The target is a Sulfurtransferase TusA family protein from Synechococcaceae, and the binder is a minibinder of 89 residues.

Target sequence: MNAAVPAASGGGDQTPEEAPEQIAIAACLDLVGTPCPLNFIRTRLALERIPDGAWLQVDLDPGEPLTMVSQGIAADGHGLRQAARNDGSVRLWIRRHGA
Starting binder sequence: DDDEDDEDEEEEEKIERIFLEIIKEIAEELKEAKKGGDRKRKFDEDVLLEKFRRAFKKFVKDNPPARRKMKKYEDGFKIYIRFRLKKNN

The two are predicted to dock like this:
């Protein structure tokens, strides 16, 4: 019954402090090396395949790929978290916000 | 079974390749317009979308399964070109 301790008392106004250990990832994309704008299109297509509120993990090259995908995802209203990786890539966790 | 799966994968790869070729041509055209000193940034969106539609429609004519995916690629193209035009402003 660990789901009974969602600690969801802090809705969307706080960072989901427990999210790092509780993020249920519905799908993963490895887009390192994938050129723009194909990386963005694939990200959007993958988001359409996961349930609303679910998380998509995407690995990207830094620079223009990161900027374009991040701006497009934010413009669509999806949640976004990111972390740099030791190999220089960036990992994104995108929370689908369905209409 | 396996033949259908192999065909679907090959078909998707072809569609992506054509899409990238169209993007490359349009990116070159944007570079040429910028060199010319023209103020085509806003105007280019509608023209570029039409160029994309014409090029992709030609491919779809020879590849009926791609027709079902055209709208998704068109939507992706619109977002990409808006990003490019915003960056060039």
């Amino acid at each position: 019954m660990n789901a009974a301790v969602p600690a969801a008392s802090g809705g969307g106004d706080q960072t989901p402090e427990e999210a790092p250990e509780q993020i249920a990832i519905a799908a993963c994309l490895d887009l390192v090396g994938t050129p723009c704008p194909l990386n963005f299109i694939r990200t959007r297509l993958a988001l359409e395949r996961i349930p609303d509120g679910a998380w998509l993990q995407v690995d990207l090259d830094p620079g223009e790929p990161l900027t374009m995908v991040s701006q497009g995802i934010a413009a669509d209203g999806h949640g976004l978290r990111q972390a740099a990786r030791n190999d220089g890539s960036v990992r994104l966790w995108i929370r689908r916000h369905g209409a | 079974d396996d033949d259908e799966d192999d065909e679907d994968e090959e078909e998707e790869e072809k569609i992506e390749r054509i899409f990238l070729e169209i993007i490359k041509e349009i990116a070159e055209e944007l570079k040429e317009a910028k060199k010319g000193g023209d103020r085509k940034r806003k105007f280019d969106e509608d023209v570029l979308l039409e160029k994309f539609r014409r090029a992709f429609k030609k491919f779809v004519k020879d590849n009926p399964p791609a027709r079902r995916k055209m709208k998704k690629y068109e939507d992706g193209f619109k977002i990409y070109i808006r990003f490019r035009l915003k960056k060039n402003n």

Every structure and every binding outcome below is a computed estimate, not a measurement, and would need experiments to confirm it.

Trial 1 makes one substitution in the third helix of the binder, Tyr80 to Ile. Predicted binding is weaker, so Tyr80 stays. The modelling does not settle on a dependable pose for either sequence, so there are no trustworthy contacts to compare. What is certain is the chemistry given up: tyrosine has a large aromatic ring and a polar hydroxyl, while isoleucine is smaller and purely greasy. Losing one or more of these features may be what costs the design, but the contacts cannot show it.

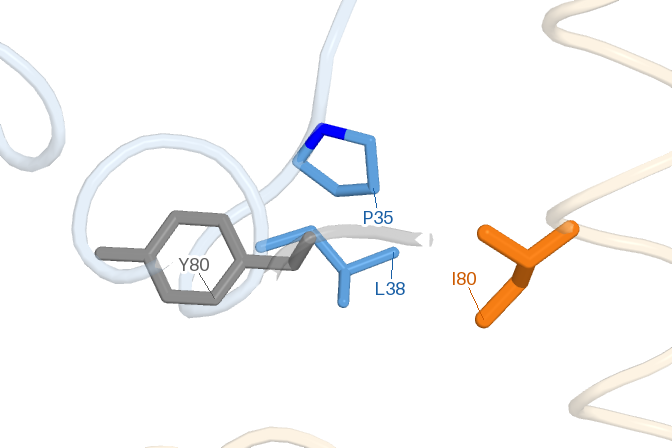
Tyr80 to Ile on the binder, with the old side chain in gray, the new one in orange and target residues Pro35 and Leu38 in blue, the old binder being laid onto the new pose. Throughout, dashed lines are the polar contacts of just the one model drawn; some don't hold up in repeat predictions, and the text doesn't count them.

Trial 2 combines two substitutions in the third helix, Tyr80 to Ser and Phe83 to Trp. Predicted binding is again weaker, and the parent sequence is unchanged. The pose remains uncertain before and after, so neither residue can be assigned a contact. Serine is tiny and polar, and it probably leaves much of the space of Tyr80 unfilled. Tryptophan is bulkier than phenylalanine and could also be a poor fit. Because the two changes arrive together, the loss cannot be pinned on either.

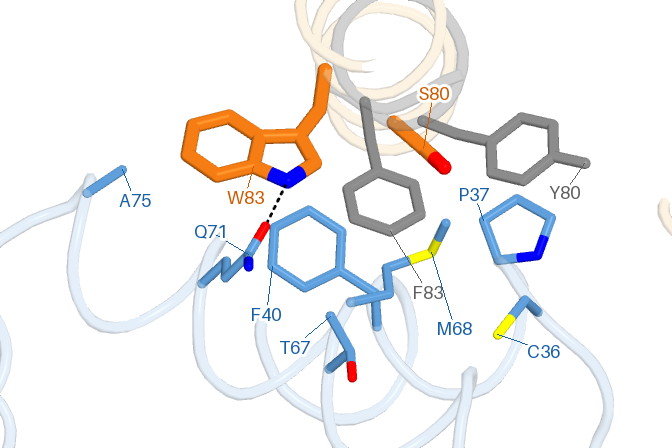
Tyr80 to Ser and Phe83 to Trp on the binder, shown near target residues Cys36, Pro37, Phe40, Thr67, Met68, Gln71 and Ala75.

Trial 3 returns to position 80 with a single substitution, Tyr80 to Lys. Predicted binding is weaker, and the tyrosine is kept. No reliable pose is available for either version. Lysine is long, but it swaps an aromatic ring for a flexible chain ending in a positive charge. A likely reading is that this position does not welcome a charge, although no contact is there to confirm it.

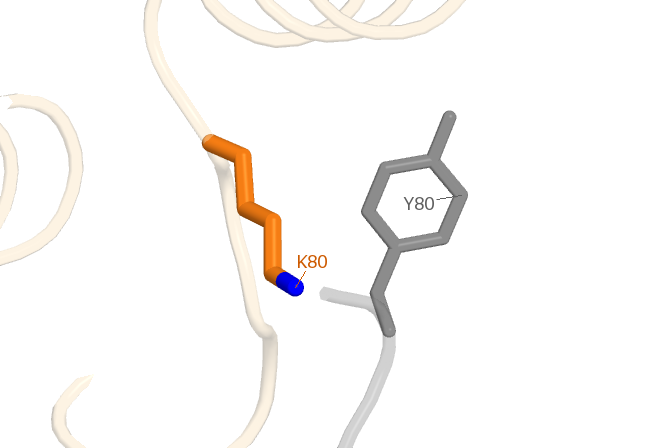
Tyr80 to Lys on the binder, with the old binder laid onto the new pose and no target residue close enough to be drawn.

Trial 4 moves toward the end of the same helix with Lys87 to Ile. Predicted binding is essentially unchanged, and the parent sequence keeps its lysine. A positively charged side chain has become a greasy one with little consequence, which suggests that neither character matters much here. With the pose still unsettled, the contacts can say no more than that.

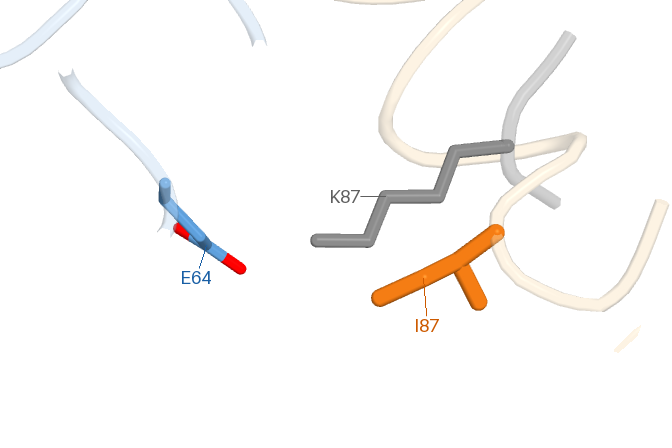
Lys87 to Ile on the binder, shown near target residue Glu64.

Trial 5 pairs Tyr80 to Leu with Lys87 to Phe. Predicted binding is about level with the parent sequence, and neither change is carried forward. The pose is not dependable on either side of the comparison. Leucine has no ring and no hydroxyl, yet the design holds its ground, so a greasy side chain at position 80 may be tolerable if its shape suits. The alternative is that Phe87 compensates for a loss at position 80, and this pair cannot separate the two possibilities.

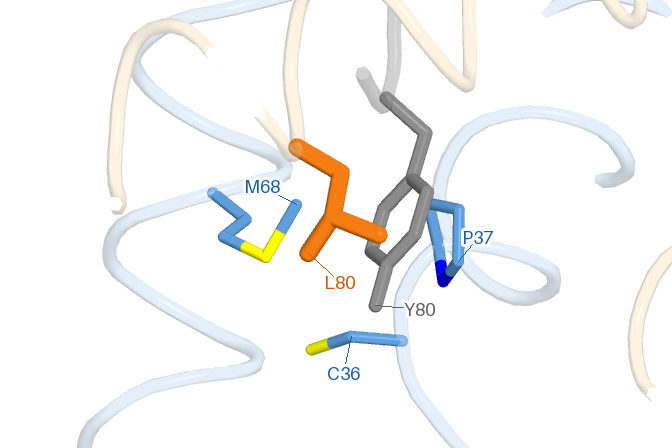
Tyr80 to Leu on the binder, shown near target residues Cys36, Pro37 and Met68.

Trial 6 joins a first-helix substitution, Glu16 to Asp, to another at the familiar position, Tyr80 to His. Predicted binding is weaker, and both original residues remain. Once more there is no firm pose from which to read contacts. Aspartate keeps the negative charge of glutamate on a shorter side chain, so its reach is reduced. Histidine is aromatic but smaller and more polar than tyrosine. Either change could contribute to the drop, and nothing here isolates one.

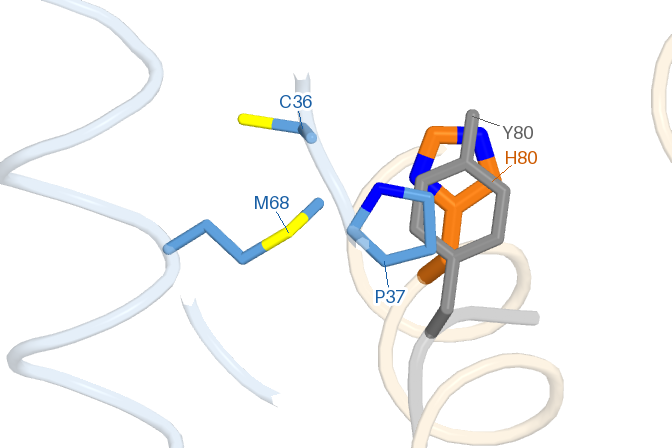
Tyr80 to His on the binder, shown near target residues Cys36, Pro37 and Met68.

Trial 7 tests Leu20 to Gln in the first helix. Predicted binding is about the same, so leucine stays. The parent sequence still lacks a dependable pose, but in the model of the variant Gln20 lies against Leu38 of the target. Glutamine is similar in size to leucine, though polar, and its carbon chain can still cover a greasy neighbor. That may be why the exchange costs so little.

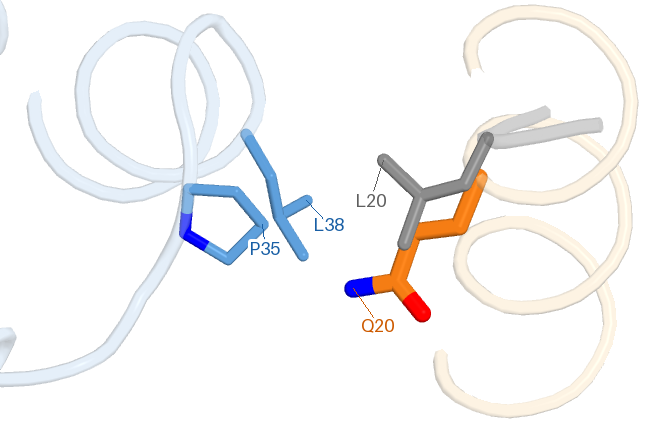
Leu20 to Gln on the binder, shown near target residues Pro35 and Leu38.

Trial 8 changes two lysines in the third helix, Lys69 to Leu and Lys72 to Arg. Predicted binding is stronger, and both substitutions enter the parent sequence. The new model shows Arg72 resting against Leu45 and Glu48 of the target and forming a salt bridge with Glu48. Leu69 has no lasting contact with the target. The pairing of opposite charges at Arg72 is a reasonable explanation for the gain, but the lysine it replaces is positive too, and its own contacts were never resolved. Since the changes come as a pair, a share for Leu69 cannot be excluded.

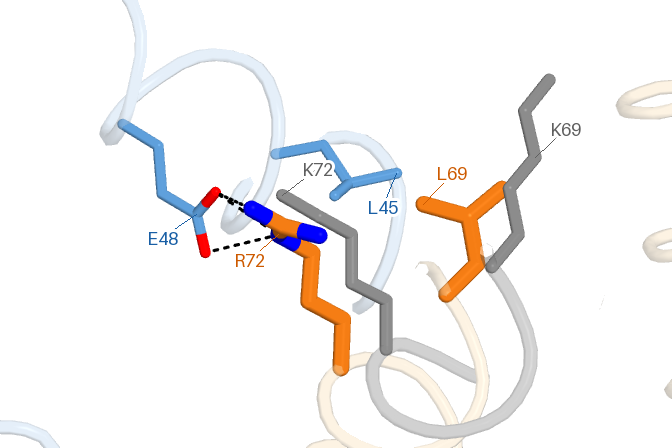
Lys72 to Arg and Lys69 to Leu on the binder, shown near target residues Leu45 and Glu48.

Trial 9 alters two neighbors in the third helix, Ile79 to Leu and Tyr80 to Gln. Predicted binding is far weaker, and both are rejected. In the parent sequence, Ile79 sits against Phe40 of the target, while Tyr80 covers Cys36, Pro37 and Met68. With the substitutions, the pose is no longer dependable and those contacts cannot be relied on. Glutamine puts a polar group where tyrosine had offered a ring to a mostly greasy patch, which may be part of the problem. The leucine could matter as well, and the pair does not divide the blame.

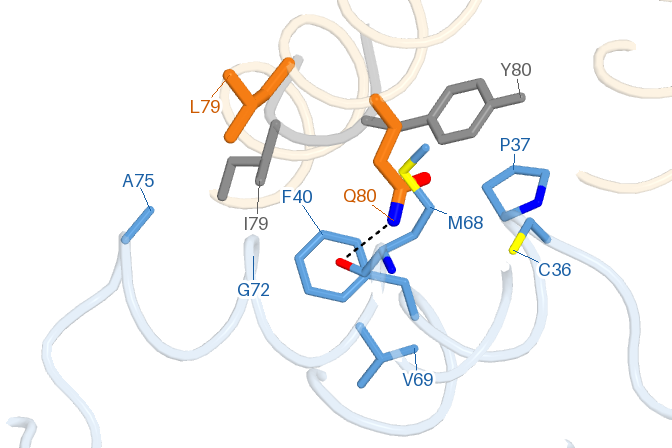
Tyr80 to Gln and Ile79 to Leu on the binder, shown near target residues Cys36, Pro37, Phe40, Met68, Val69, Gly72 and Ala75.

Trial 10 enlarges a first-helix residue, Ile23 to Phe. Predicted binding barely differs, and isoleucine remains in the parent sequence. Ile23 touches Pro37 of the target, and Phe23 does the same. Both side chains are greasy, and the additional bulk of phenylalanine reaches no further target residue, which fits the flat result.

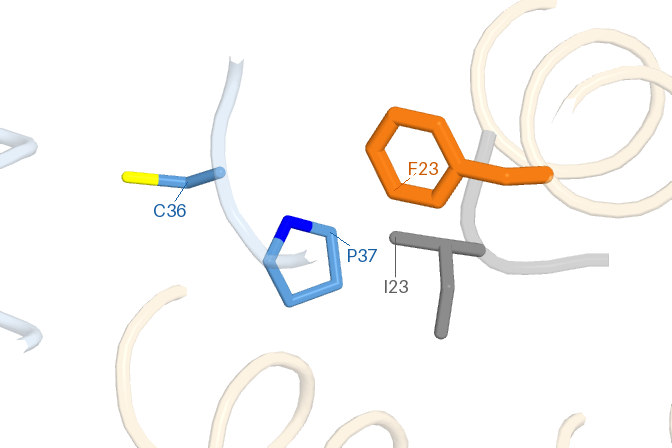
Ile23 to Phe on the binder, shown near target residues Cys36 and Pro37.

Trial 11 makes the single substitution Tyr73 to His in the third helix. Predicted binding is far weaker, and the tyrosine is retained. Tyr73 lies against Ile41 of the target, a greasy residue. With histidine in its place, the modelling no longer gives a trustworthy pose. Histidine is smaller and more polar, so it is probably a poorer partner for Ile41. As this is the only change, the loss belongs to position 73.

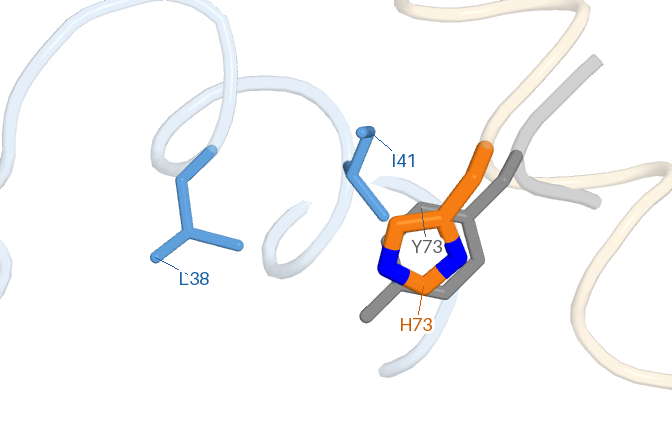
Tyr73 to His on the binder, shown near target residues Leu38 and Ile41.

Trial 12 revisits position 79 alone, with Ile79 to Phe. Predicted binding is far stronger, and Phe79 joins Leu69 and Arg72 in the parent sequence. Isoleucine touches only Phe40 of the target. Phenylalanine keeps that contact and adds Met68, Gln71 and Gly72. The larger, flat, greasy ring likely covers more of the target's surface than isoleucine can, and here the gain can be credited to a single residue.

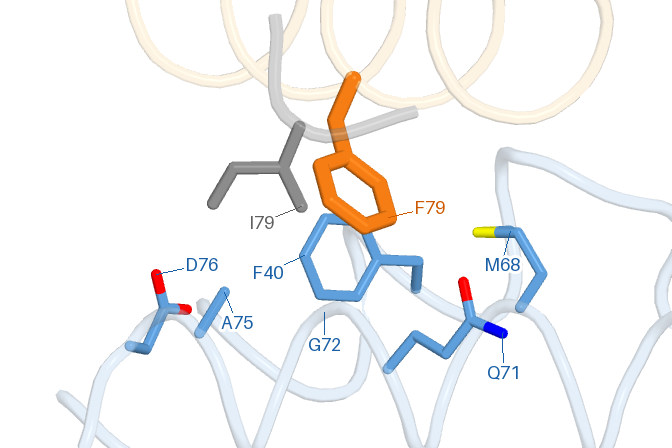
Ile79 to Phe on the binder, shown near target residues Phe40, Met68, Gln71, Gly72, Ala75 and Asp76.

Trial 13 trims two phenylalanines, Phe19 to Leu in the first helix and Phe79 to Leu in the third. Predicted binding is far weaker, and both rings stay. Phe19 had rested on Pro37, Leu38 and Ile41 of the target, whereas Leu19 holds no steady contact. Leu79 keeps Phe40 but loses Met68, Gln71 and Gly72. Elsewhere, the binder's Glu12 loses its salt bridge with Arg49, and Glu16 loses both its salt bridge with Arg42 and its contact with Leu38; Tyr73 gains a contact with Leu45. Leucine is smaller than phenylalanine and seems to leave target surface uncovered at both sites, but their separate costs are unknown.

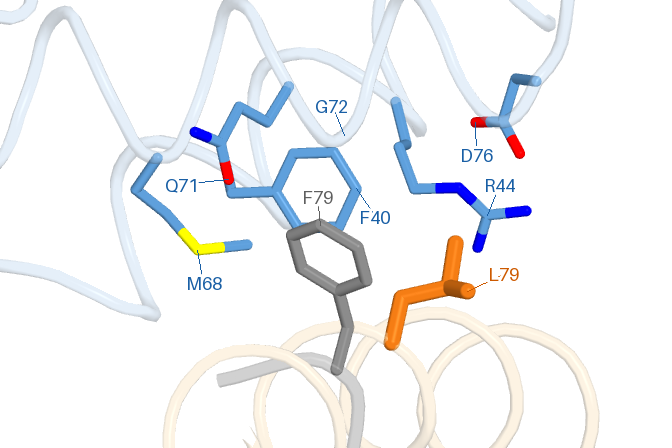
Phe79 to Leu on the binder, shown near target residues Phe40, Arg44, Met68, Gln71, Gly72 and Asp76.

Trial 14 changes adjacent residues, Arg72 to Tyr and Tyr73 to Val. Predicted binding is far weaker, and the parent sequence stands. Tyr72 still touches Leu45 and Glu48 of the target, but it has no positive charge, so the salt bridge with Glu48 is gone. Val73 still reaches Ile41, though with a much smaller side chain than tyrosine. At a distance, Phe19 loses its contact with Pro37 while Phe77 gains one. The missing charge and the missing bulk are both plausible causes, and they cannot be told apart here.

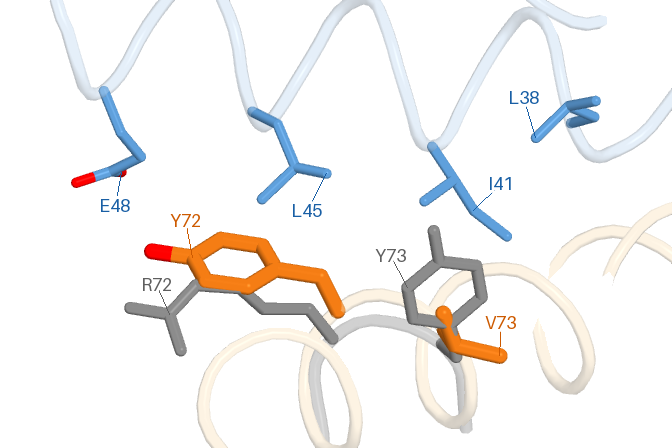
Arg72 to Tyr and Tyr73 to Val on the binder, shown near target residues Leu38, Ile41, Leu45 and Glu48.

Trial 15 adds a hydroxyl at position 79, Phe79 to Tyr. Predicted binding is nearly identical, and phenylalanine is kept. Tyr79 retains Phe40, Met68 and Gly72 of the target, and its side chain hydrogen-bonds to the backbone of Met68 and Gly72. It gives up Gln71, and the binder's Phe83 loses its contact with Gln71 too. The new polar contacts may simply be offset by those losses, while the aromatic ring common to both residues is preserved.

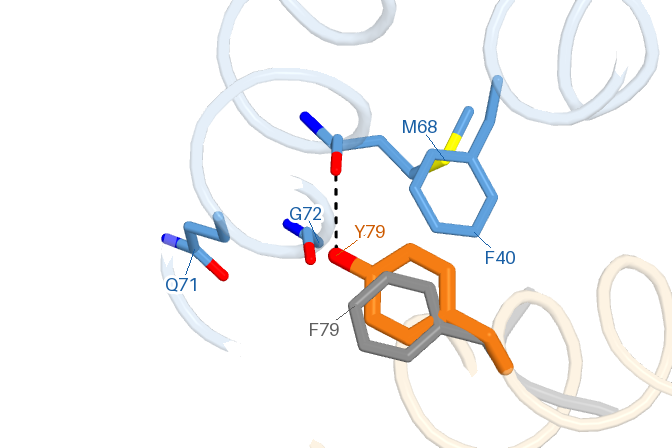
Phe79 to Tyr on the binder, shown near target residues Phe40, Met68, Gln71 and Gly72.

Trial 16 places two rings in the first helix, Glu16 to Phe and Leu20 to Phe. Predicted binding is far weaker, and neither is adopted. Glu16 touches Leu38 and Arg42 of the target and forms a salt bridge with Arg42. Phe16 still lies on Arg42 and picks up Leu45, but it cannot pair with the positive charge. Phe20 keeps the same partners as Leu20, Pro35 and Leu38. The lost charge pairing is the clearest visible difference, though the extra bulk at position 20 may also do harm.

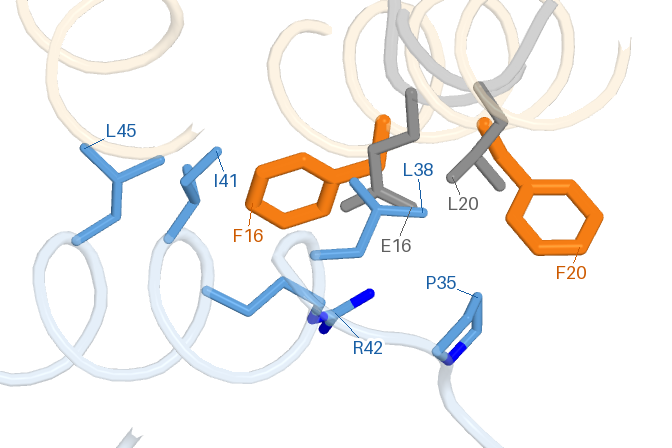
Glu16 to Phe and Leu20 to Phe on the binder, shown near target residues Pro35, Leu38, Ile41, Arg42 and Leu45.

Trial 17 combines Glu21 to Arg in the first helix with Val60 to Thr in the second. Predicted binding is stronger, and both substitutions are carried forward. None of the four side chains, old or new, makes a steady contact with the target, so the contacts do not explain the gain, nor can it be assigned to one of the two.

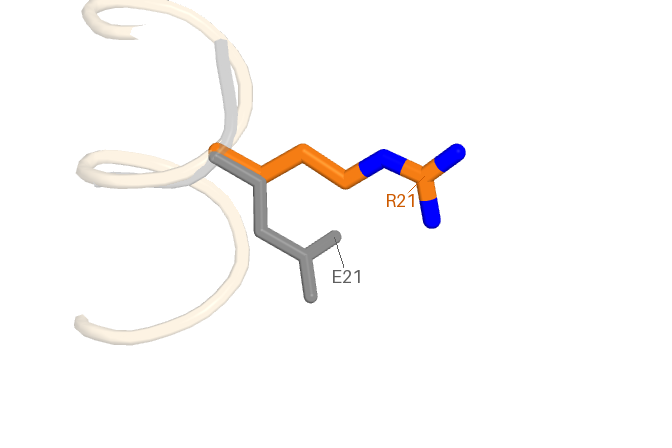
Glu21 to Arg on the binder, with no target residue close enough to be drawn.

This last parent sequence is the best design overall. It carries Glu21 to Arg, Val60 to Thr, Lys69 to Leu, Lys72 to Arg and Ile79 to Phe, and its predicted binding is far stronger than that of the starting sequence, now with a confident modelled pose.

Final binder sequence: DDDEDDEDEEEEEKIERIFLRIIKEIAEELKEAKKGGDRKRKFDEDVLLEKFRRAFKKFTKDNPPARRLMKRYEDGFKFYIRFRLKKNN

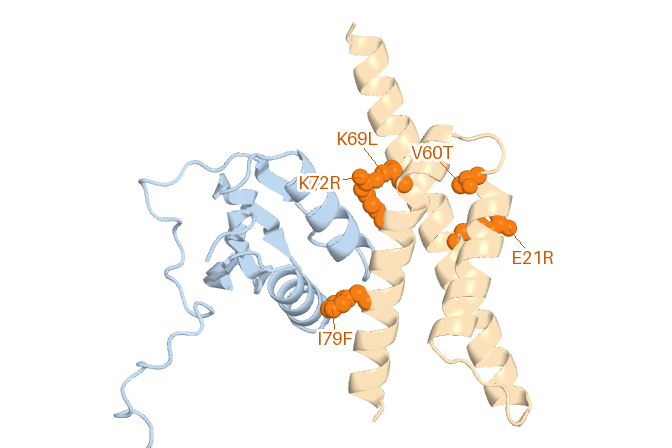
The whole final complex, with the target in pale blue, the binder in pale orange and the side chains that differ from the start as orange spheres.

Taken together, the predictions favor a binder that offers this target large greasy side chains framed by well-placed charges. The clearest case is position 79, which wants an aromatic ring against Phe40, Met68 and Gly72 of the target: phenylalanine far outdoes isoleucine, tyrosine matches it, and leucine appears only in pairs that fare badly. Position 73 favors tyrosine against Ile41; histidine alone is very costly, and valine fails alongside a change at position 72. At position 80, tyrosine covers Cys36, Pro37 and Met68, and no replacement improves on it. Isoleucine and lysine are each worse alone, the small or polar choices do badly in pairs, and leucine holds level only with a second change present.

Phe19, against Pro37, Leu38 and Ile41, and Phe83, against Glu64, Thr67, Met68 and Gln71, also belong to the final interface, but they were altered only in combination, so their individual worth is less certain. Position 20 accepts leucine or glutamine, while phenylalanine there is suspect.

Charge appears to matter at the edges of this greasy surface. Glutamate at position 16 can pair with Arg42 and Glu12 with Arg49, while arginine at position 72 can pair with Glu48. Removing the charge at 16 or 72 coincides with large predicted losses, always with another change alongside. Positions 23 and 87 are forgiving, and the benefit from 21 and 60 remains unexplained. What to avoid, on these predictions, is shrinking the rings at 73 and 79, putting lysine at 80, or trading the charged residues at 16 and 72 for aromatic ones.